User: A phenylalanine on one of the target's helices marks this site, with a valine beside it and a strand nearby. The target is a RelE/ParE family toxin of a type II toxin-antitoxin system from Verrucomicrobiota, possibly a single domain of it, and the design is a 91-residue minibinder.

Target: MDKVSRYRPVFADSAVAFFVSLSRRRQIRLLDRARELAADPFLVPDLTSTDADGRIISHLLTDGFVFDYWVDHAARVLAITDITDAD

Starting binder: EDKFFVEISDEDDEWLALYAMALVQAIFLYKNGNKEKFDKILKNINKNGSKRVKSEFSEIFDFLKDIKETNKDISEEELQKIVKEFLKKRR

The two are predicted to dock like this:
Amino acid sequence: MDKVSRYRPVFADSAVAFFVSLSRRRQIRLLDRARELAADPFLVPDLTSTDADGRIISHLLTDGFVFDYWVDHAARVLAITDITDAD
Amino acid sequence: EDKFFVEISDEDDEWLALYAMALVQAIFLYKNGNKEKFDKILKNINKNGSKRVKSEFSEIFDFLKDIKETNKDISEEELQKIVKEFLKKRR
């Protein structure tokens, strides 16, 4: 029960669609990785890119998933915009 | 320790929220004429959803199967009703 800053992970529709496409075992692992990511919003991503709106998107490969996300520190939101299979 | 509704100690609440979002997404895909993505999401929920997920959303799931089988349009009144039920379950 860590009481440091809490960020709310928010899943975009494409991430939700990906989640329900997985076996239950992989769904559990995906949620565990997302919780870990939201608990460490200052983690240095593997790379960054710029989306069509000019927003900088972080990309993190973890546990066979690529998380595409953006962090709004003012709102304390970690917006997961897409998740893809790295395997 | 958990960050989108993830302060809940019960992992099922988190799963229910994600499946509720998936069901709402399926409704909007159908309404917008994207039957291919609607079918895919509905199929994935049926294949990968737990018994509890299917039980908790059985009325919405049965409704979506019915509109798929009968090729019905979703009226604005029906859509509002479904969204209200979704908001209830997310609380």

Expert: Every structure and binding change here is a computed prediction, not an observation. Mutations are always in the binder, and each variant is compared with the baseline, the best design so far.

User: N48 hydrogen-bonds to the backbone of target V20, S21 and L22, and S50 grazes target R24. What do N to W at position 48 and S to N at 50 do to the complex?

Expert: They are predicted to weaken it, leaving no reliable pose. Losing the asparagine's backbone bonds may matter, but the mutations are not separated.

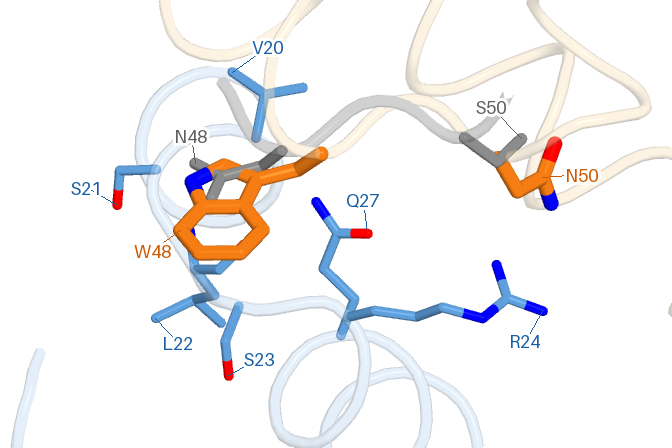
N48W and S50N near target V20 to R24, with old side chains gray, new ones orange and target residues blue. Here and below, any dashes link polar atoms that lie close in one sampled model; some don't hold up in repeat predictions, and the text doesn't count them.

User: F4 brushes target P9 to F11, while Y19 rests on target F19 and V20 and hydrogen-bonds to Q27. Are F to Y at position 4 and Y to V at 19 bad news?

Expert: Yes, predicted binding falls. Y4 grazes target F11 and A12, and V19 loses steady contact, though binder W15 gains a bond to target Q27. Valine is probably too short.

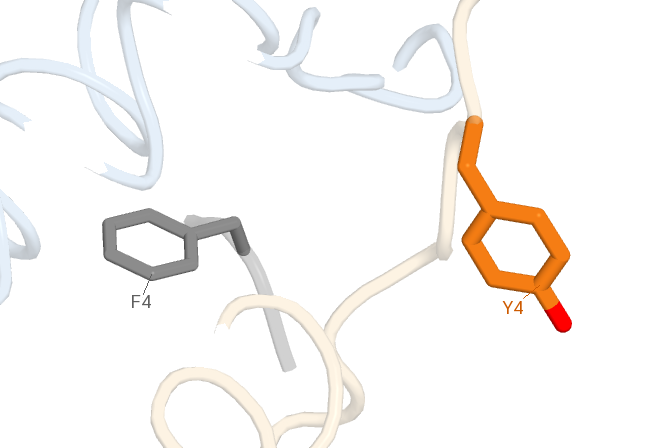
F4Y, with the old binder laid onto the new pose.

User: E7 has no steady contact, L18 lies against target F11, F19 and L31, and I45 against target V20. Do E to H at position 7, L to H at 18 and I to L at 45 mature affinity?

Expert: No, predicted affinity erodes sharply, and the pose is uncertain. A polar histidine among those hydrophobic residues is a plausible culprit.

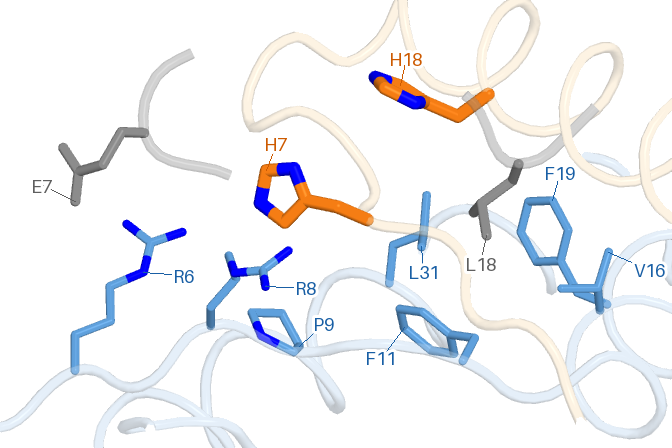
L18H and E7H near target R8, F11, F19 and L31.

User: K3 has no steady contact, W15 covers target F19, R24, Q27, I28 and L31, and A22 grazes target V16 and V20. Do K to L at position 3, W to L at 15 and A to L at 22 make a weaker binder?

Expert: Yes, much weaker in the model, with no dependable pose. Leucine may underfill position 15 or crowd position 22.

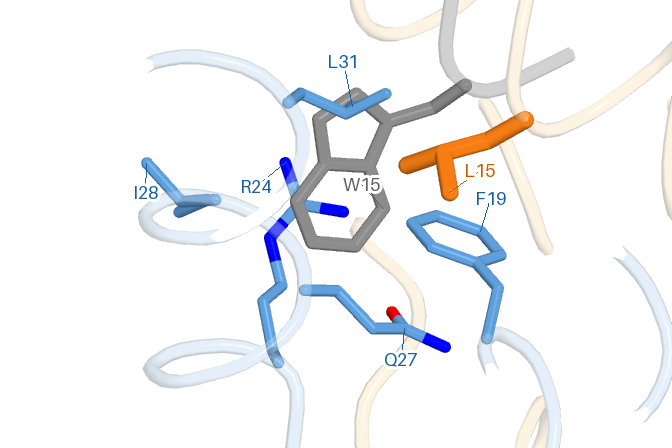
W15L near target F19, R24, Q27, I28 and L31.

User: M21 leans on target V16. Is M to L at position 21, again with A to L at 22, better, worse or the same?

Expert: Far worse by prediction, and the binder cannot be placed reliably. Both variants with L22 fare badly, which suggests limited room there without proving it.

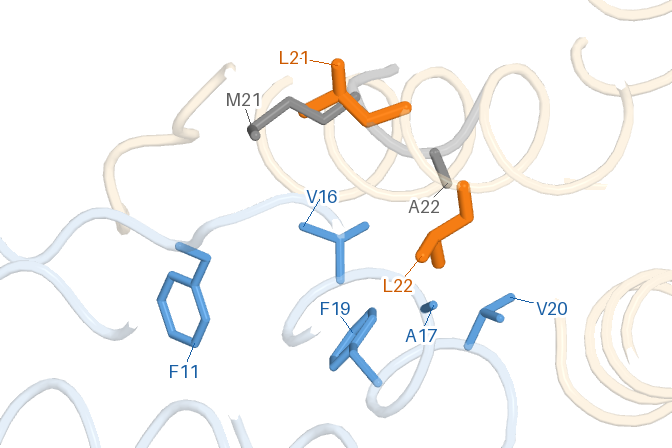
A22L and M21L near target V16 and V20.

User: What do D to W at position 2, which has no steady contact, and N to K at 48, the backbone-binding asparagine, do to the complex?

Expert: They greatly weaken it in the prediction, and no clear pose emerges. Lysine may be a poor substitute for the amide, though W2 could also contribute.

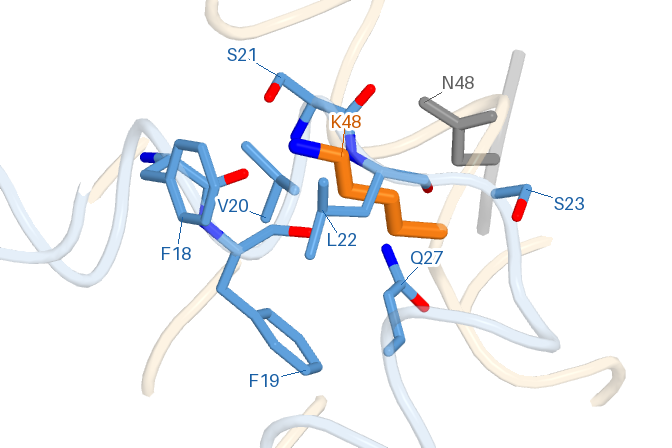
N48K near target V20 to S23, with the variant laid onto the earlier design's pose.

User: Is Y to S at position 19 bad news, given the tyrosine's contacts with target F19, V20 and Q27?

Expert: Yes, predicted binding drops steeply, and the pose is unresolved. Serine keeps a hydroxyl but presumably lacks the ring's reach and surface.

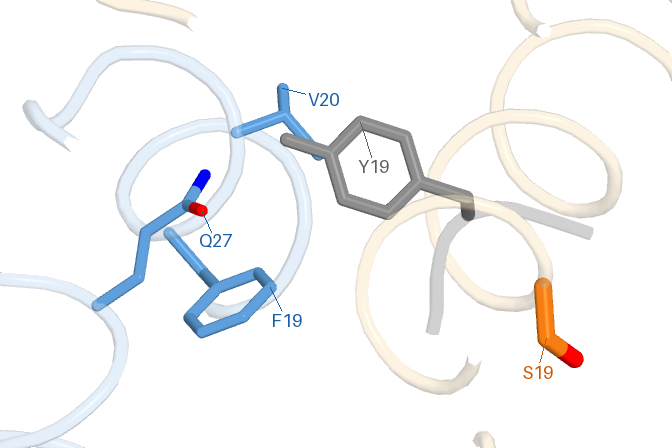
Y19S near target F19, V20 and Q27.

User: N44 sits against target V20 and S21. Does N to S at position 44 mature affinity?

Expert: No, computed affinity erodes, without a trustworthy pose. Serine may be too short to keep that contact.

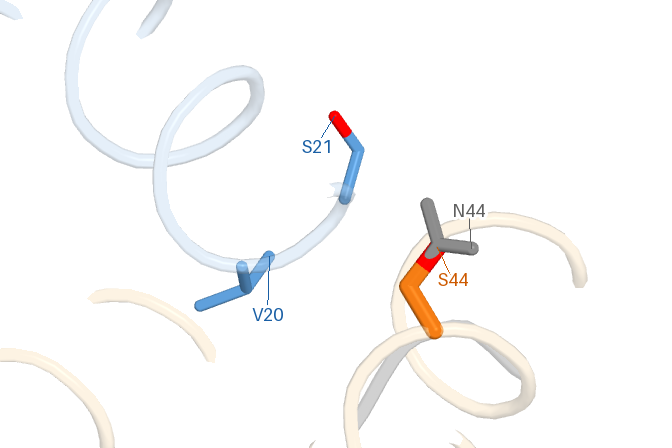
N44S near target V20 and S21.

User: Does Y to E at position 19, replacing the ring on target F19 and V20, make a weaker binder?

Expert: Yes, it is predicted to be weaker, with its placement uncertain. A charge probably suits those hydrophobic neighbors poorly.

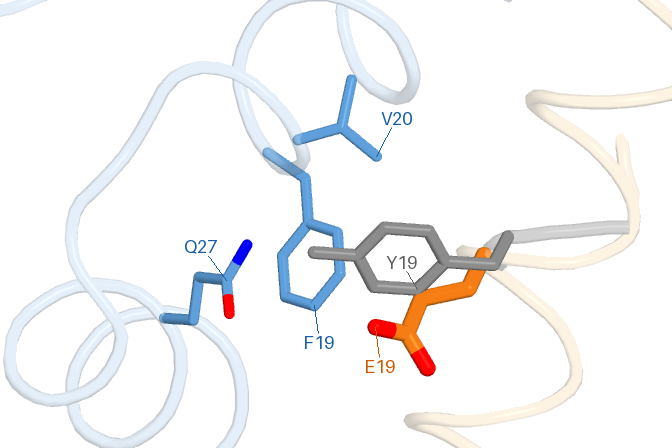
Y19E near target F19, V20 and Q27.

User: Is N to H at position 44, against target V20 and S21, better, worse or the same?

Expert: Worse in the model, again with no settled pose. Smaller and larger replacements both lose ground, suggesting that asparagine fits closely.

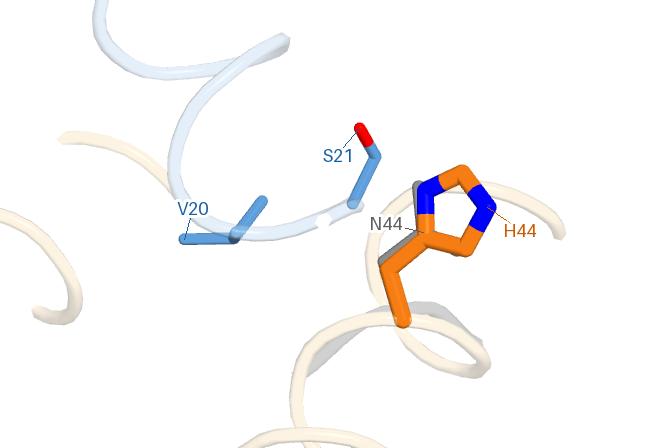
N44H near target V20 and S21.

User: What does W to Y at position 15 do to the complex? The tryptophan spans target F19, R24, Q27, I28 and L31.

Expert: It strengthens the predicted complex and becomes the baseline. Y15 gives up target R24 and I28, keeps F19, Q27 and L31, and adds a hydrogen bond to Q27. Binder Y19 now also rests against that glutamine. A ring with a polar tip seems to suit this partly polar patch.

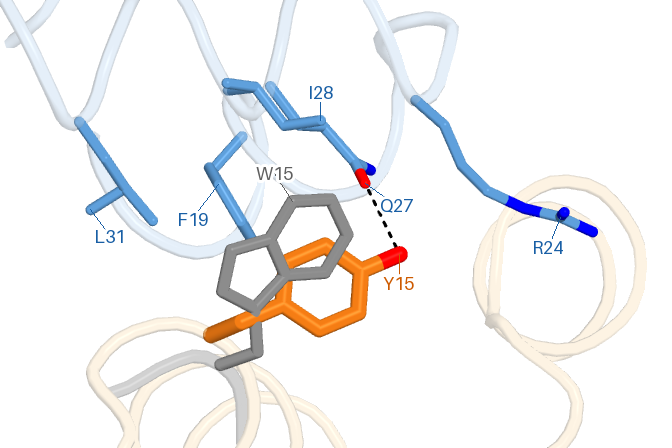
W15Y near target F19, Q27 and L31.

User: F5 lies on target V10, F11, A12 and A79, N48 bonds to the backbone of target V20 and L22, and S50 grazes target R24. Are F to Y at position 5, N to H at 48 and S to Q at 50 bad news?

Expert: Yes, predicted binding is far poorer, with no reliable pose. The lost asparagine bonds are one possible cause among these mutations.

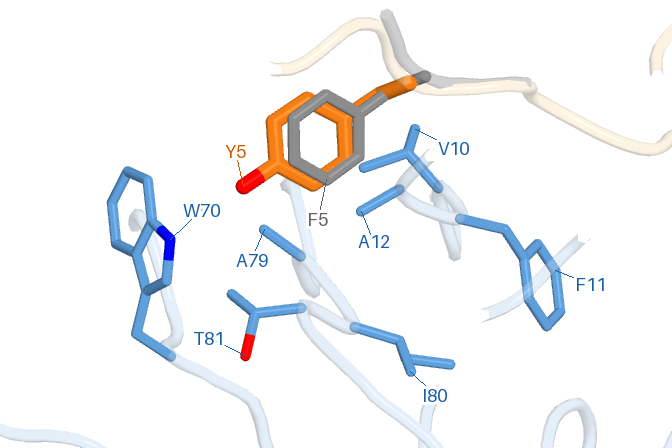
F5Y near target V10, F11, A12, W70 and T81.

User: V6 brushes target P9 to F11, Y19 contacts target F19, V20 and Q27, and N48 holds the target backbone. Do V to I at position 6, Y to H at 19 and N to W at 48 mature affinity?

Expert: No, predicted affinity stays about flat, so the baseline stands. I6 has no steady contact, and H19 keeps only target F19. W48 bonds to the backbone of target S21 and lies along S21 to S23, perhaps offsetting those losses. So N48 is replaceable in some settings.

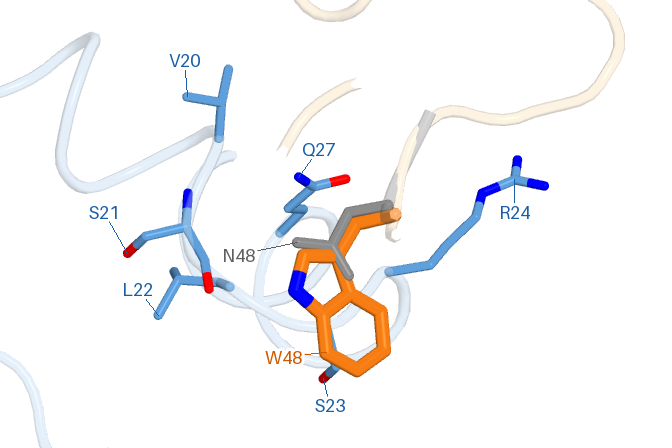
N48W near target S21, L22 and S23.

User: D2 has no steady partner, and M21 leans on target V16. Do D to H at position 2 and M to F at 21 make a weaker binder?

Expert: Yes, weaker as modelled. H2 grazes target D13, F21 keeps target V16, and binder F5 and E7 gain target T81 and V10, respectively. These contacts do not explain the decline.

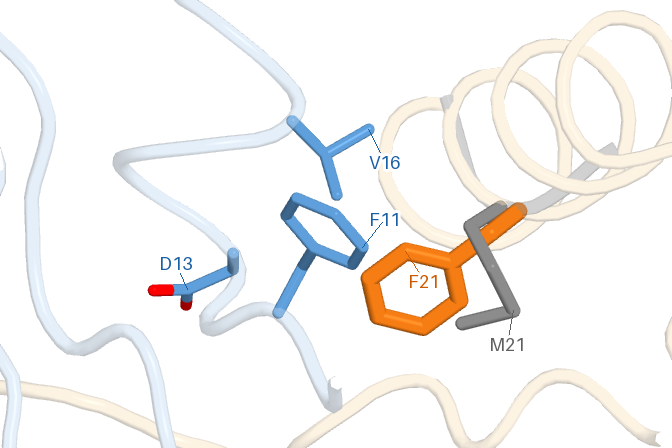
M21F near target F11, D13 and V16.

User: F5 covers target V10 to A12 and A79, and V6 only brushes that strand. Is F to Y at position 5 with V to Y at 6 better, worse or the same?

Expert: Better by prediction, and both enter the baseline. Y5 keeps those contacts and adds target T81, while Y6 forms a backbone-to-backbone hydrogen bond with target F11. Firmer strand pairing may be the reason, though neither mutation is isolated.

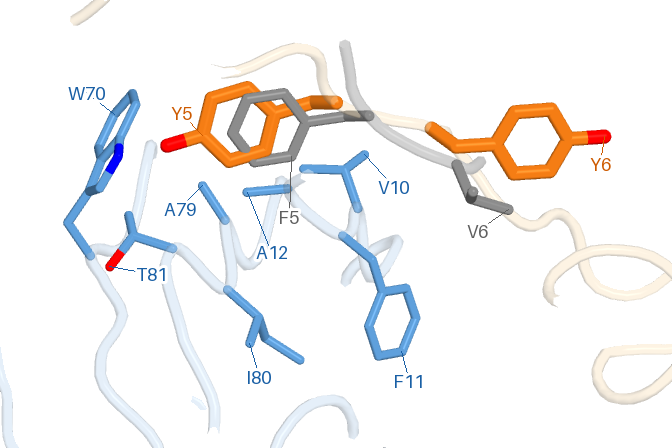
F5Y and V6Y near target V10, F11, A12 and T81.

User: D10 grazes target R6, I45 rests on target V20, and G49 grazes target R24. What do D to Y at position 10, I to Y at 45 and G to L at 49 do to the complex?

Expert: They weaken it severely in the model, leaving the pose in doubt. All add bulk, so crowding is plausible.

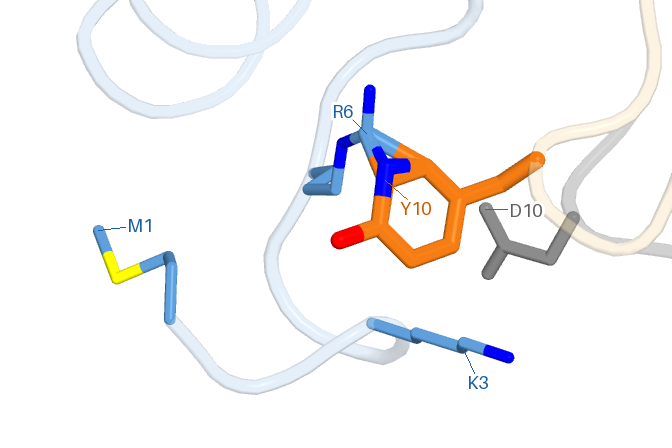
D10Y near target M1, K3 and R6.

User: M21 touches target V16, S50 grazes target R24, and I60 has no steady contact. Are M to G at position 21, S to E at 50 and I to V at 60 bad news?

Expert: Neither good nor bad, as predicted, and none is kept. G21 only skims target V16, E50 still grazes target R24, and V60 stays out of contact. The methionine appears dispensable in this combination.

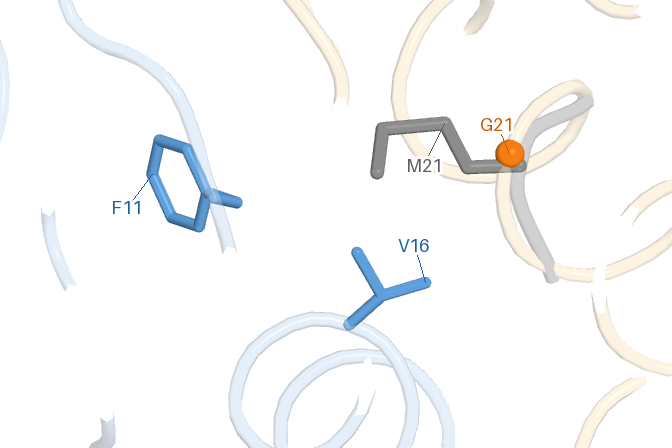
M21G near target F11 and V16.

User: E7 now contacts target R8 and V10, with a salt bridge to R8. G49 grazes target R24, and S55 has no steady contact. Do E to D at position 7, G to A at 49 and S to K at 55 mature affinity?

Expert: Yes, predicted affinity improves, and all are kept. D7 retains the salt bridge and the V10 contact, A49's backbone hydrogen-bonds to target R24, and K55 has no steady partner. Binder Y5 gains a hydrogen bond to target T81 and binder S9 meets target R8, while L18 loses target L31. The added polar bonds may explain the gain, but the credit cannot be divided.

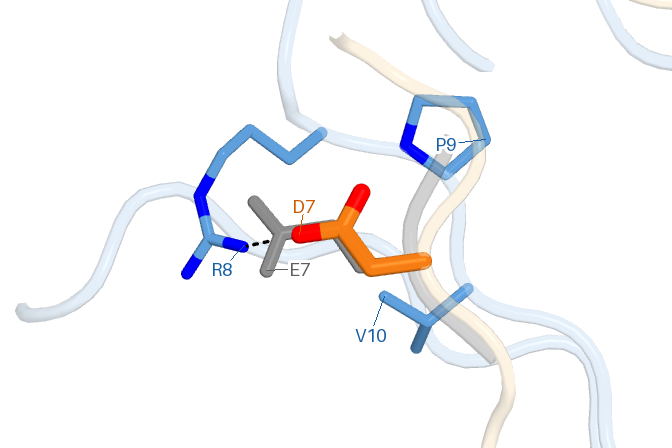
E7D near target R8, P9 and V10.

User: Which design is best overall, and what does this target want?

Expert: That last variant, combining F5Y, V6Y, E7D, W15Y, G49A and S55K, is predicted to bind far better than the start, with a confidently modelled interface.

Final binder: EDKFYYDISDEDDEYLALYAMALVQAIFLYKNGNKEKFDKILKNINKNASKRVKKEFSEIFDFLKDIKETNKDISEEELQKIVKEFLKKRR

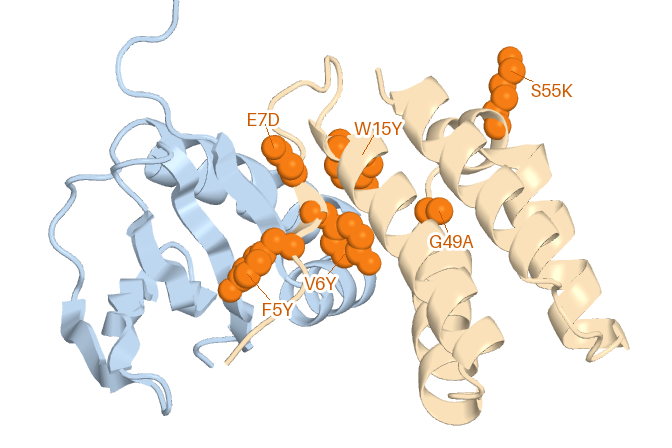
The final complex, with the target pale blue, the binder pale orange and side chains that differ from the start as orange spheres.

The predictions favor tyrosines at binder positions 15 and 19, where rings cover target F19 and hydrogen-bond to Q27, and hydrophobic L18 against target F11 and F19. Along the target's strands, they favor tyrosines at binder positions 5 and 6 and an acid at 7 facing target R8. Around target V20, they favor keeping binder A22, N44, I45 and, less strictly, N48, with A49's backbone reaching target R24.

They disfavor small or acidic residues at binder position 19 and serine or histidine at 44. More tentatively, since these come only in combination, they disfavor histidine at 18, leucine at 15 and extra bulk at 22 or 45.